The target is the putative mono-oxygenase ydhR from Actinomycetes.

Target sequence: MRIRIVTFGLTIPVESYNAHAVQIAPEFTAWPGLLGKWWLSDTVSATFGGVYLFASRRDADRSRETGLFQGLFANPALKDITVQEYDVLDTATAITAPTTQTSALQETP

Starting nanobody (VHH) sequence: EVQLVESGGGLVQPGGSLTLSCAASGFTFSDYIMAWYRQAPGKKRELVAGISSDGYTKYMDSVKGRFTISRDNAKNSVYLQMNSLRAEDTAVYYCARVDNIIGSFNPNYLSWGQGTLVTVSS

Predicted starting complex, target first:
Amino acid sequence: MRIRIVTFGLTIPVESYNAHAVQIAPEFTAWPGLLGKWWLSDTVSATFGGVYLFASRRDADRSRETGLFQGLFANPALKDITVQEYDVLDTATAITAPTTQTSALQETP
Amino acid sequence: EVQLVESGGGLVQPGGSLTLSCAASGFTFSDYIMAWYRQAPGKKRELVAGISSDGYTKYMDSVKGRFTISRDNAKNSVYLQMNSLRAEDTAVYYCARVDNIIGSFNPNYLSWGQGTLVTVSS
Repeated sequence: MRIRIVTFGLTIPVESYNAHAVQIAPEFTAWPGLLGKWWLSDTVSATFGGVYLFASRRDADRSRETGLFQGLFANPALKDITVQEYDVLDTATAITAPTTQTSALQETP
Repeated sequence: EVQLVESGGGLVQPGGSLTLSCAASGFTFSDYIMAWYRQAPGKKRELVAGISSDGYTKYMDSVKGRFTISRDNAKNSVYLQMNSLRAEDTAVYYCARVDNIIGSFNPNYLSWGQGTLVTVSS
């Protein structure tokens, strides 16, 4: 499995971002191989974004070609955008993951 | 109801300039990100420039340095200054209110004007 961590600041009110995140979240259910997304809204550090769990590195790579991903960098509501990606240690993660995540963690060596 | 009225389109020669204007009504203009999109014949609509409520701007690469987006919150207006126009800039230009900042690439999350035609030809 592959994790992507996206962080950014906002140039708009947090309440607007949070409402927009809830409204758009269903669009991410169509992303190829996206097994889960944790939406970040940390007002203390002014850090927003998402943690994405992909079934494979290939799925993560294909998702970068989507309009949703490419649009992050052209969006005037977002600033200081960072993107980091990591492979998952699947065997250890399977021990600590909740039952709702078990199928995603079992798909890779 | 949201109303966006574009003006300032027309015929211009390559290397020329135009200023597009968009008058907004029916919402609290200062709370919203505003954007200009364009659609050339047979092509997908594409983001040209966006401006946040506090004036932070972003541009598509092909227009950066040639186009300038601005807003006047007192006049509920957004503008696009287009300089050094090229034939590839020929399109219908749309003013948009961004209804969802994360989904701005999906037309369902934008409120549109009717568009203004810009033609760049010799």

All structures and binding outcomes described here are computed, and none has been measured.

## Variant 1: position 99

If the binder is given Asp99 to Asn (numbered sequentially along the chain), it is predicted to bind about as well as the starting design. Asp99, in CDR3, hydrogen-bonds to target His20 through its backbone, which may explain why the side-chain charge matters little. The variant cannot be placed reliably on the target, so that reading is tentative. The starting design remains the incumbent, the best so far and the parent of the next variant.

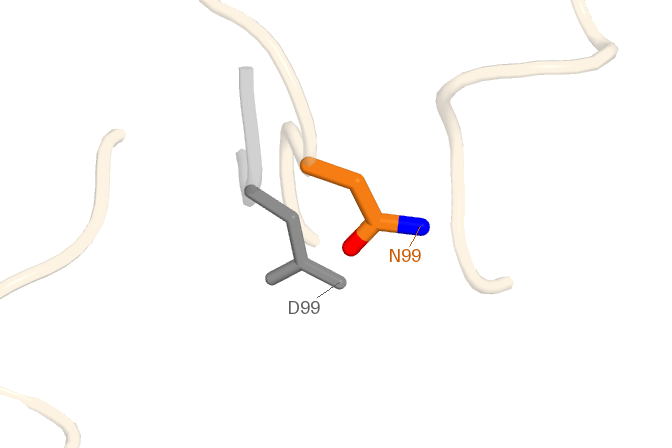
Asp99 to Asn, with the old side chain gray and the new one orange; target residues, blue in close-ups, are too distant to appear here. Dashes in these pictures mark polar contacts in a single prediction; some don't hold up in repeat predictions, and the text doesn't count them.

## Variant 2: position 100

Asn100 to Asp is predicted to be detrimental to binding relative to the incumbent. Asn100, in CDR3, rests against target His20 and hydrogen-bonds to the His20 backbone and to Gln23. Aspartate has a similar shape, but its charged side chain cannot donate a hydrogen bond. Loss of the donor is a plausible cause, although the new contacts are uncertain. Asn100 is retained.

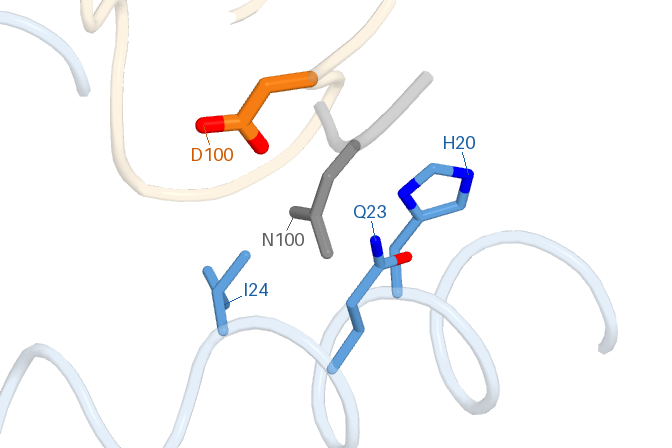
Asn100 to Asp beside target His20, Gln23 and Ile24.

## Variant 3: positions 100 and 102

Asn100 to Thr with Ile102 to Thr is classified as reducing predicted affinity. In the incumbent, CDR3 residue Ile102 lies among target Tyr17, His20, Ala21, Ile24 and Phe28. Threonine would bring less bulk and a hydroxyl to this largely hydrophobic patch, while at position 100 it removes the amide. No dependable pose emerges, and either substitution could be responsible. Neither is kept.

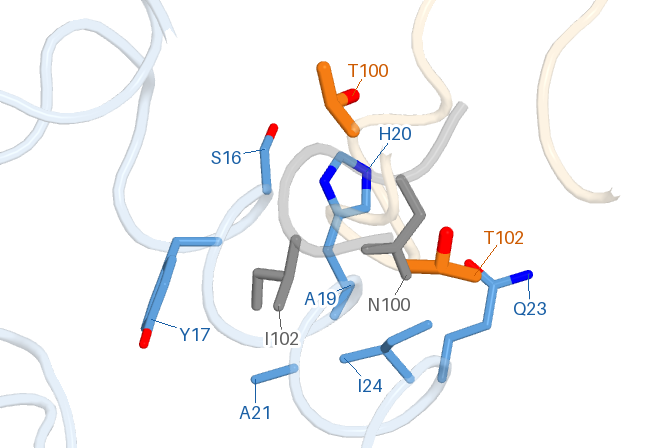
Asn100 to Thr and Ile102 to Thr, laid onto the incumbent's pose near target Tyr17, His20, Ala21, Gln23 and Ile24.

## Variant 4: position 102

The computed verdict on Ile102 to Trp is greatly improved binding. Tryptophan keeps the contacts with target Tyr17, His20, Ala21 and Ile24, gives up Phe28, and reaches Trp39 and Leu68. Its broad aromatic ring probably fills a hydrophobic pocket that isoleucine occupies only partly.

Nearby, binder Phe105 exchanges target Gly71 for Glu27 and Leu68, while binder Asn106 and Tyr109 lose their contacts with Glu27. The Trp102 variant becomes the incumbent.

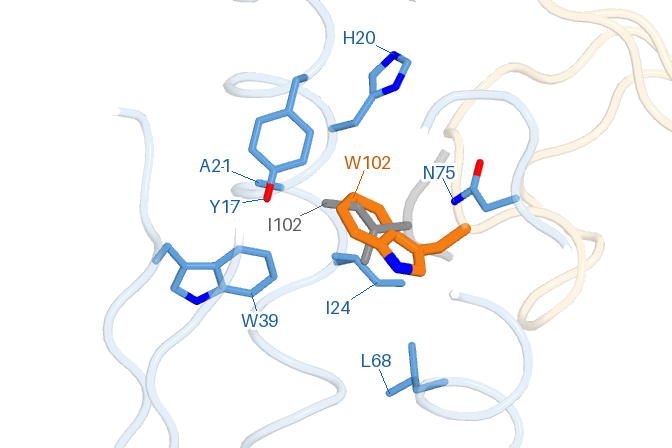
Ile102 to Trp among target Tyr17, His20, Ile24, Trp39 and Leu68.

## Variant 5: position 100

Given Asn100 to Ser, the binder is expected to bind far worse than the incumbent. Serine is polar but shorter than asparagine, and may be unable to bridge the target's His20 backbone and Gln23. This is inferred from the old contacts alone, since the variant's placement is unresolved. The substitution is dropped.

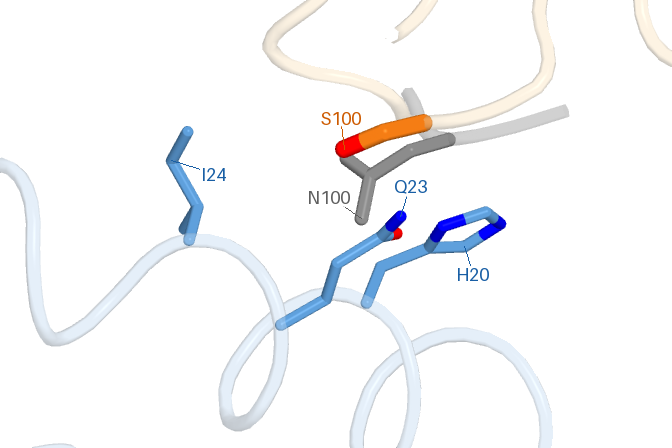
Asn100 to Ser with target His20, Gln23 and Ile24.

## Variant 6: position 100

Relative to the incumbent, Asn100 to Val is modelled as detrimental to binding. Valine lies against target Gln23 and Ile24, but its hydrocarbon side chain cannot reproduce the amide's hydrogen bonds. The neighbouring binder residue, Ile101, also loses its backbone hydrogen bond to target His20. A new bond from binder Tyr109 to target Glu27 apparently does not compensate, and Asn100 stays.

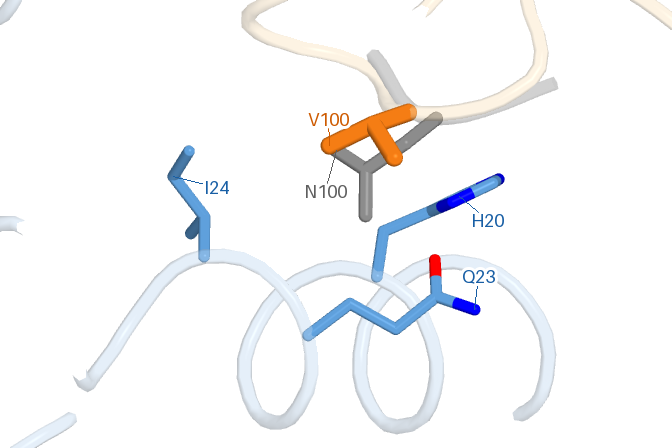
Asn100 to Val near target His20, Gln23 and Ile24.

## Variant 7: position 101

Ile101 to Phe is predicted to be strongly affinity-reducing. The side chain of Ile101, in CDR3, sits between target Ile12, Tyr17, His20 and Ala77, while its backbone hydrogen-bonds to His20 and Asn75. A rigid phenyl ring may be too large for this space, and displacing the backbone would put those bonds at risk too. No reliable pose is available to confirm this. The incumbent stands.

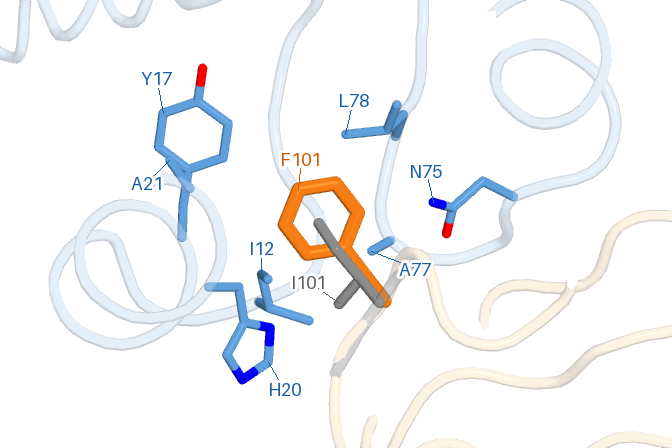
Ile101 to Phe among target Ile12, Tyr17, His20, Asn75 and Ala77.

## Variant 8: positions 100 and 101

For Asn100 to Gln with Ile101 to Trp, the predicted verdict is sharply reduced binding. Glutamine moves the amide that engages target His20 and Gln23 one carbon farther out. Tryptophan brings still more bulk than phenylalanine to the site by target Ile12 and Ala77. Either could disturb the loop's fit, but their effects are not separated and the bound geometry is uncertain. Both are discarded.

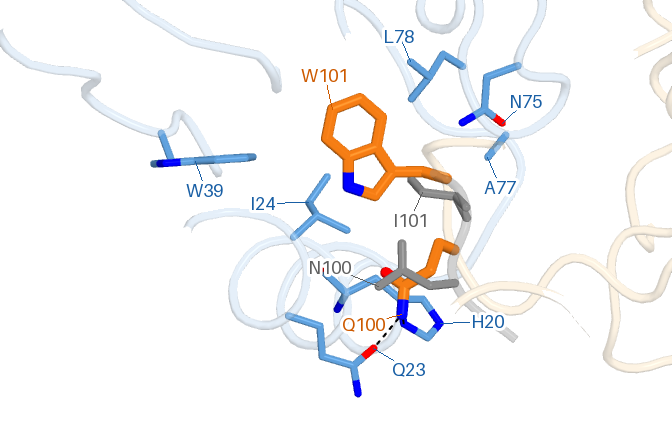
Asn100 to Gln and Ile101 to Trp with target His20, Gln23, Trp39, Asn75 and Ala77.

## Variant 9: position 57

If the binder receives Thr57 to Ala, its predicted binding is essentially no different. Neither side chain at this CDR2 position makes a persistent contact with the target, so trimming the threonine presumably removes little that the interface uses. The incumbent keeps Thr57.

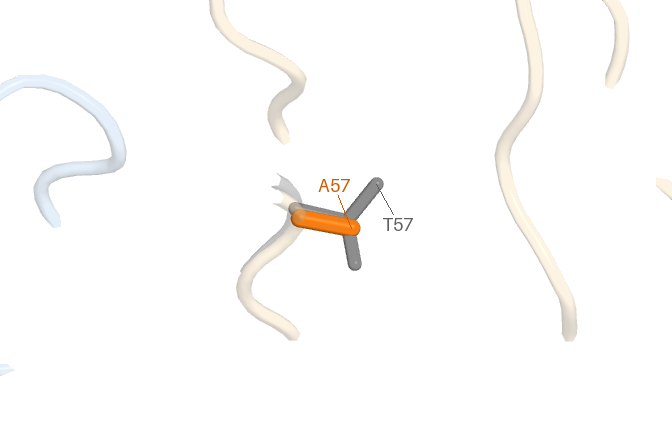
Thr57 to Ala, with no target residue near enough to be drawn.

## Variant 10: positions 50 and 100

Gly50 to Tyr with Asn100 to Tyr is expected to be roughly neutral for binding. In CDR2, Gly50 only grazes target Pro76, whereas Tyr50 packs against it. Tyr100 contacts target Gln23 without the hydrogen bonds of asparagine.

The binder also shifts on the target. Its Ser52 meets target Thr11, and its Ser53 touches Ile12 and forms a backbone-to-backbone hydrogen bond with Thr11. Meanwhile binder Tyr56 leaves target Pro76 and Lys79, and binder Lys58 loses a bond to the target's Phe73 backbone. Gains and losses may cancel in this altered pose. Neither substitution is carried forward.

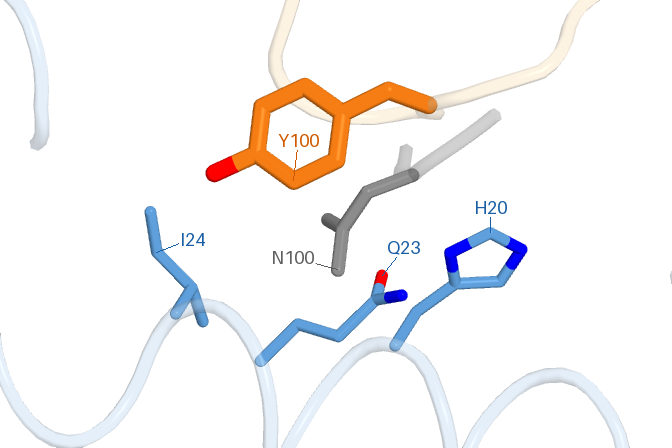
Asn100 to Tyr beside target His20, Gln23 and Ile24.

## Variant 11: positions 56 and 102

Tyr56 to Ser with Trp102 to Phe is classified as enhancing predicted affinity. In CDR2, Ser56 keeps the contact with target Thr11 but gives up Pro76 and Lys79. Binder Ser52 now hydrogen-bonds to Thr11 and lies against Pro76. Phe102 retains target Tyr17, Ile24 and Trp39, and trades His20, Ala21 and Leu68 for Phe8 and Leu72. Binder Asn100 also gains contact with target Ile24.

The smaller side chains may let both loops settle more closely while an aromatic ring still occupies the pocket. Neither substitution is tested alone, so the gain belongs to the pair. This variant becomes the incumbent.

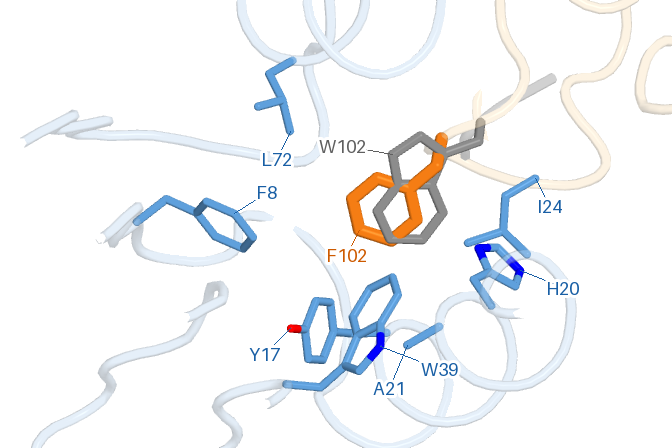
Trp102 to Phe among target Phe8, Tyr17, Ile24, Trp39 and Leu72.

## Variant 12: position 50

The modelled verdict on Gly50 to Tyr alone is greatly reduced binding. Tyrosine again meets target Pro76, but binder Ser52 loses that contact, binder Lys58 loses its hydrogen bond to the target's Leu78 backbone, and binder Phe102 leaves target Phe8. New contacts from binder Ile33, Ser53 and Asp54 do not appear to make up the difference.

The ring probably pushes CDR2 out of its preferred position. Its tolerance in variant 10, with different residues at 56, 100 and 102 and a shifted pose, suggests that the cost depends on context. Gly50 is retained.

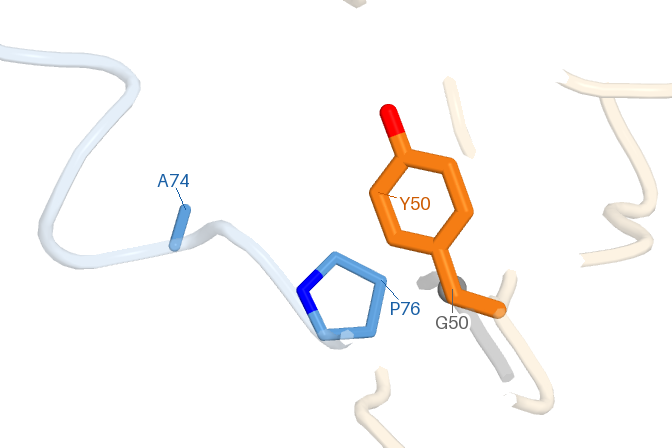
Gly50 to Tyr next to target Ala74 and Pro76.

## Variant 13: positions 57 and 104

Given Thr57 to Ala and Ser104 to Leu, the binder is predicted to bind better. Position 57 only skims target Pro76, before and after. In CDR3, Ser104 scarcely reaches target Gly71, whereas the longer leucine packs against Asn75. Binder Ile33 and Ile101 gain contacts with target Pro76 and Tyr17, respectively, although others lapse, including the hydrogen bond from binder Asn106 to target Glu27.

Since Thr57 to Ala alone is neutral on an earlier incumbent, the added nonpolar surface of Leu104 is the likelier cause. Both substitutions pass into the new incumbent.

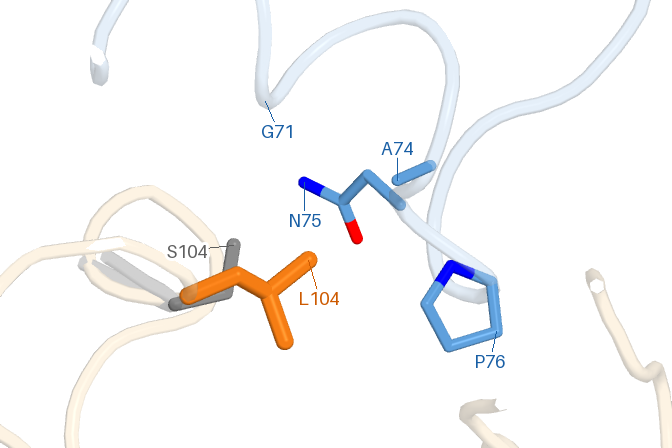
Ser104 to Leu with target Gly71, Ala74, Asn75 and Pro76.

## Variant 14: positions 52 and 104

Ser52 to Arg with Leu104 to Val is expected to be highly detrimental to binding. Arg52 still touches target Thr11 and Pro76 but lacks serine's hydrogen bond, and binder Asp54 and Ser56 both lose contact with Thr11. The shorter Val104 no longer reaches target Asn75 and finds no lasting partner. Crowding in CDR2 and lost packing in CDR3 could each contribute. The incumbent is unchanged.

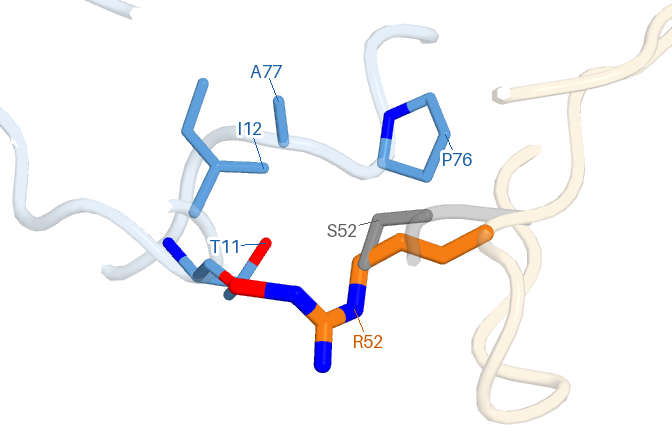
Ser52 to Arg near target Thr11, Ile12, Pro76 and Ala77.

## Variant 15: positions 50 and 105

Gly50 to Ile with Phe105 to Ser is computed to be strongly affinity-reducing. Ile50 presses on target Pro76 and, as in variant 12, binder Lys58 loses its bond to the target's Leu78 backbone. In CDR3, Phe105 covers Gly67, Gln70 and Gly71 on a target helix, where the glycines leave room for a flat ring. Serine keeps only Gly67. Both the added bulk and the lost ring are plausible causes, and neither substitution is kept.

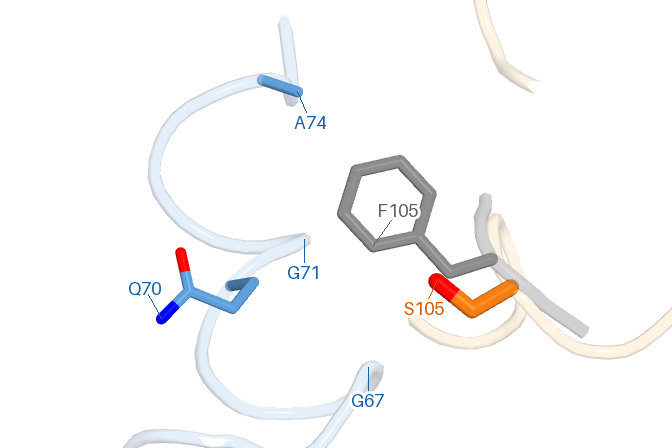
Phe105 to Ser beside target Gly67, Gln70, Gly71 and Ala74.

## Variant 16: positions 33 and 104

The predicted verdict on Ile33 to Arg with Leu104 to Ile is much weaker binding. Ile33, in CDR1, lies on the nonpolar target residues Pro76 and Ala77, whereas the charged arginine makes no stable contact. Ile104 branches closer to the backbone than leucine and only brushes target Gly71 and Ala74, giving up Asn75. The hydrogen bond from binder Ser52 to target Thr11 also disappears. Lost packing at either site may be responsible, and the pair is rejected.

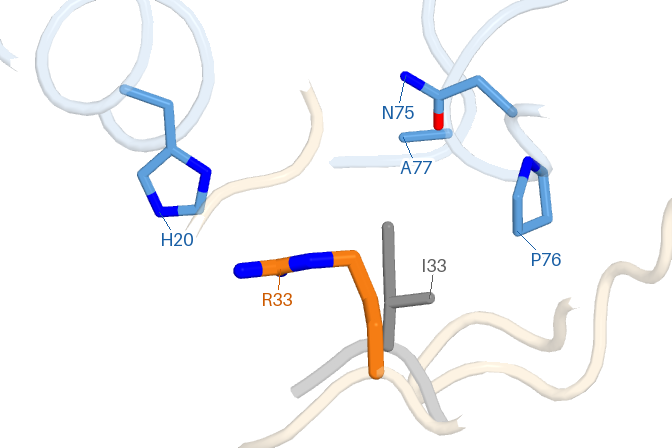
Ile33 to Arg with target His20, Asn75, Pro76 and Ala77.

## Variant 17: positions 33 and 52

If the binder is given Ile33 to Phe and Ser52 to Tyr, it is expected to bind far worse. Phe33 keeps target Pro76 but loses Ala77. Tyr52 leaves target Thr11 and Pro76 for Ile12 and Ser16, hydrogen-bonding to the latter. Binder Asp54 and Ser56 come away from target Thr11, and binder Ile101 from target Ile12. Together the rings seem too bulky to preserve the close fit against these target loops. Neither is adopted.

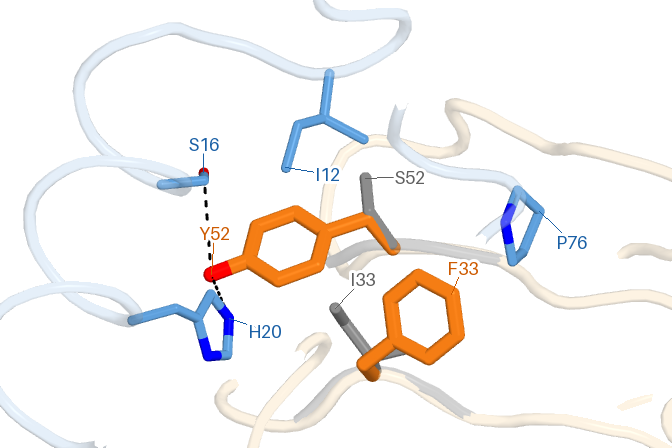
Ile33 to Phe and Ser52 to Tyr near target Ile12, Ser16, His20 and Pro76, with the incumbent laid onto the new pose.

## Final design and target preferences

The best design overall is variant 13, which is predicted to bind far better than the start and has a confidently modelled interface. It differs from the start by Tyr56 to Ser, Thr57 to Ala, Ile102 to Phe and Ser104 to Leu.

Final sequence: EVQLVESGGGLVQPGGSLTLSCAASGFTFSDYIMAWYRQAPGKKRELVAGISSDGSAKYMDSVKGRFTISRDNAKNSVYLQMNSLRAEDTAVYYCARVDNIFGLFNPNYLSWGQGTLVTVSS

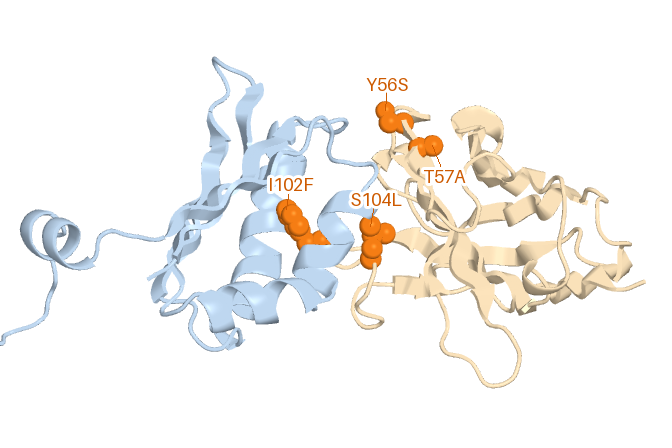
The final complex, with the target pale blue, the binder pale orange and the side chains that differ from the start shown as orange spheres.

The predictions favor a largely hydrophobic CDR3 held in place by hydrogen bonds. The clearest preference is for an aromatic side chain at binder position 102, facing target Tyr17, Ile24 and Trp39. Beside it, isoleucine is preferred to an aromatic ring at 101, and asparagine at 100 bridges target His20 and Gln23. Asp, Ser and Val at 100 each weaken predicted binding, and Tyr breaks even only in a paired variant with a shifted pose. On evidence from paired substitutions, leucine suits position 104 against target Asn75, and phenylalanine suits 105 over target Gly67 and Gly71. Binder Tyr109 adds contacts with target Ile24 and Glu27, though it is never varied.

At the target loops around Thr11 and Pro76, the predictions favor compact binder residues: a nonpolar Ile33, Gly50, a hydrogen-bonding Ser52 and, alongside Phe102, Ser56. Binder Lys58 bonds to the target backbone at Asn75 and Leu78, while position 57 appears to matter little. In the final pose, the predictions argue against extra bulk at binder positions 33, 50 and 52, where any new contact comes with the loss of existing packing or hydrogen bonds.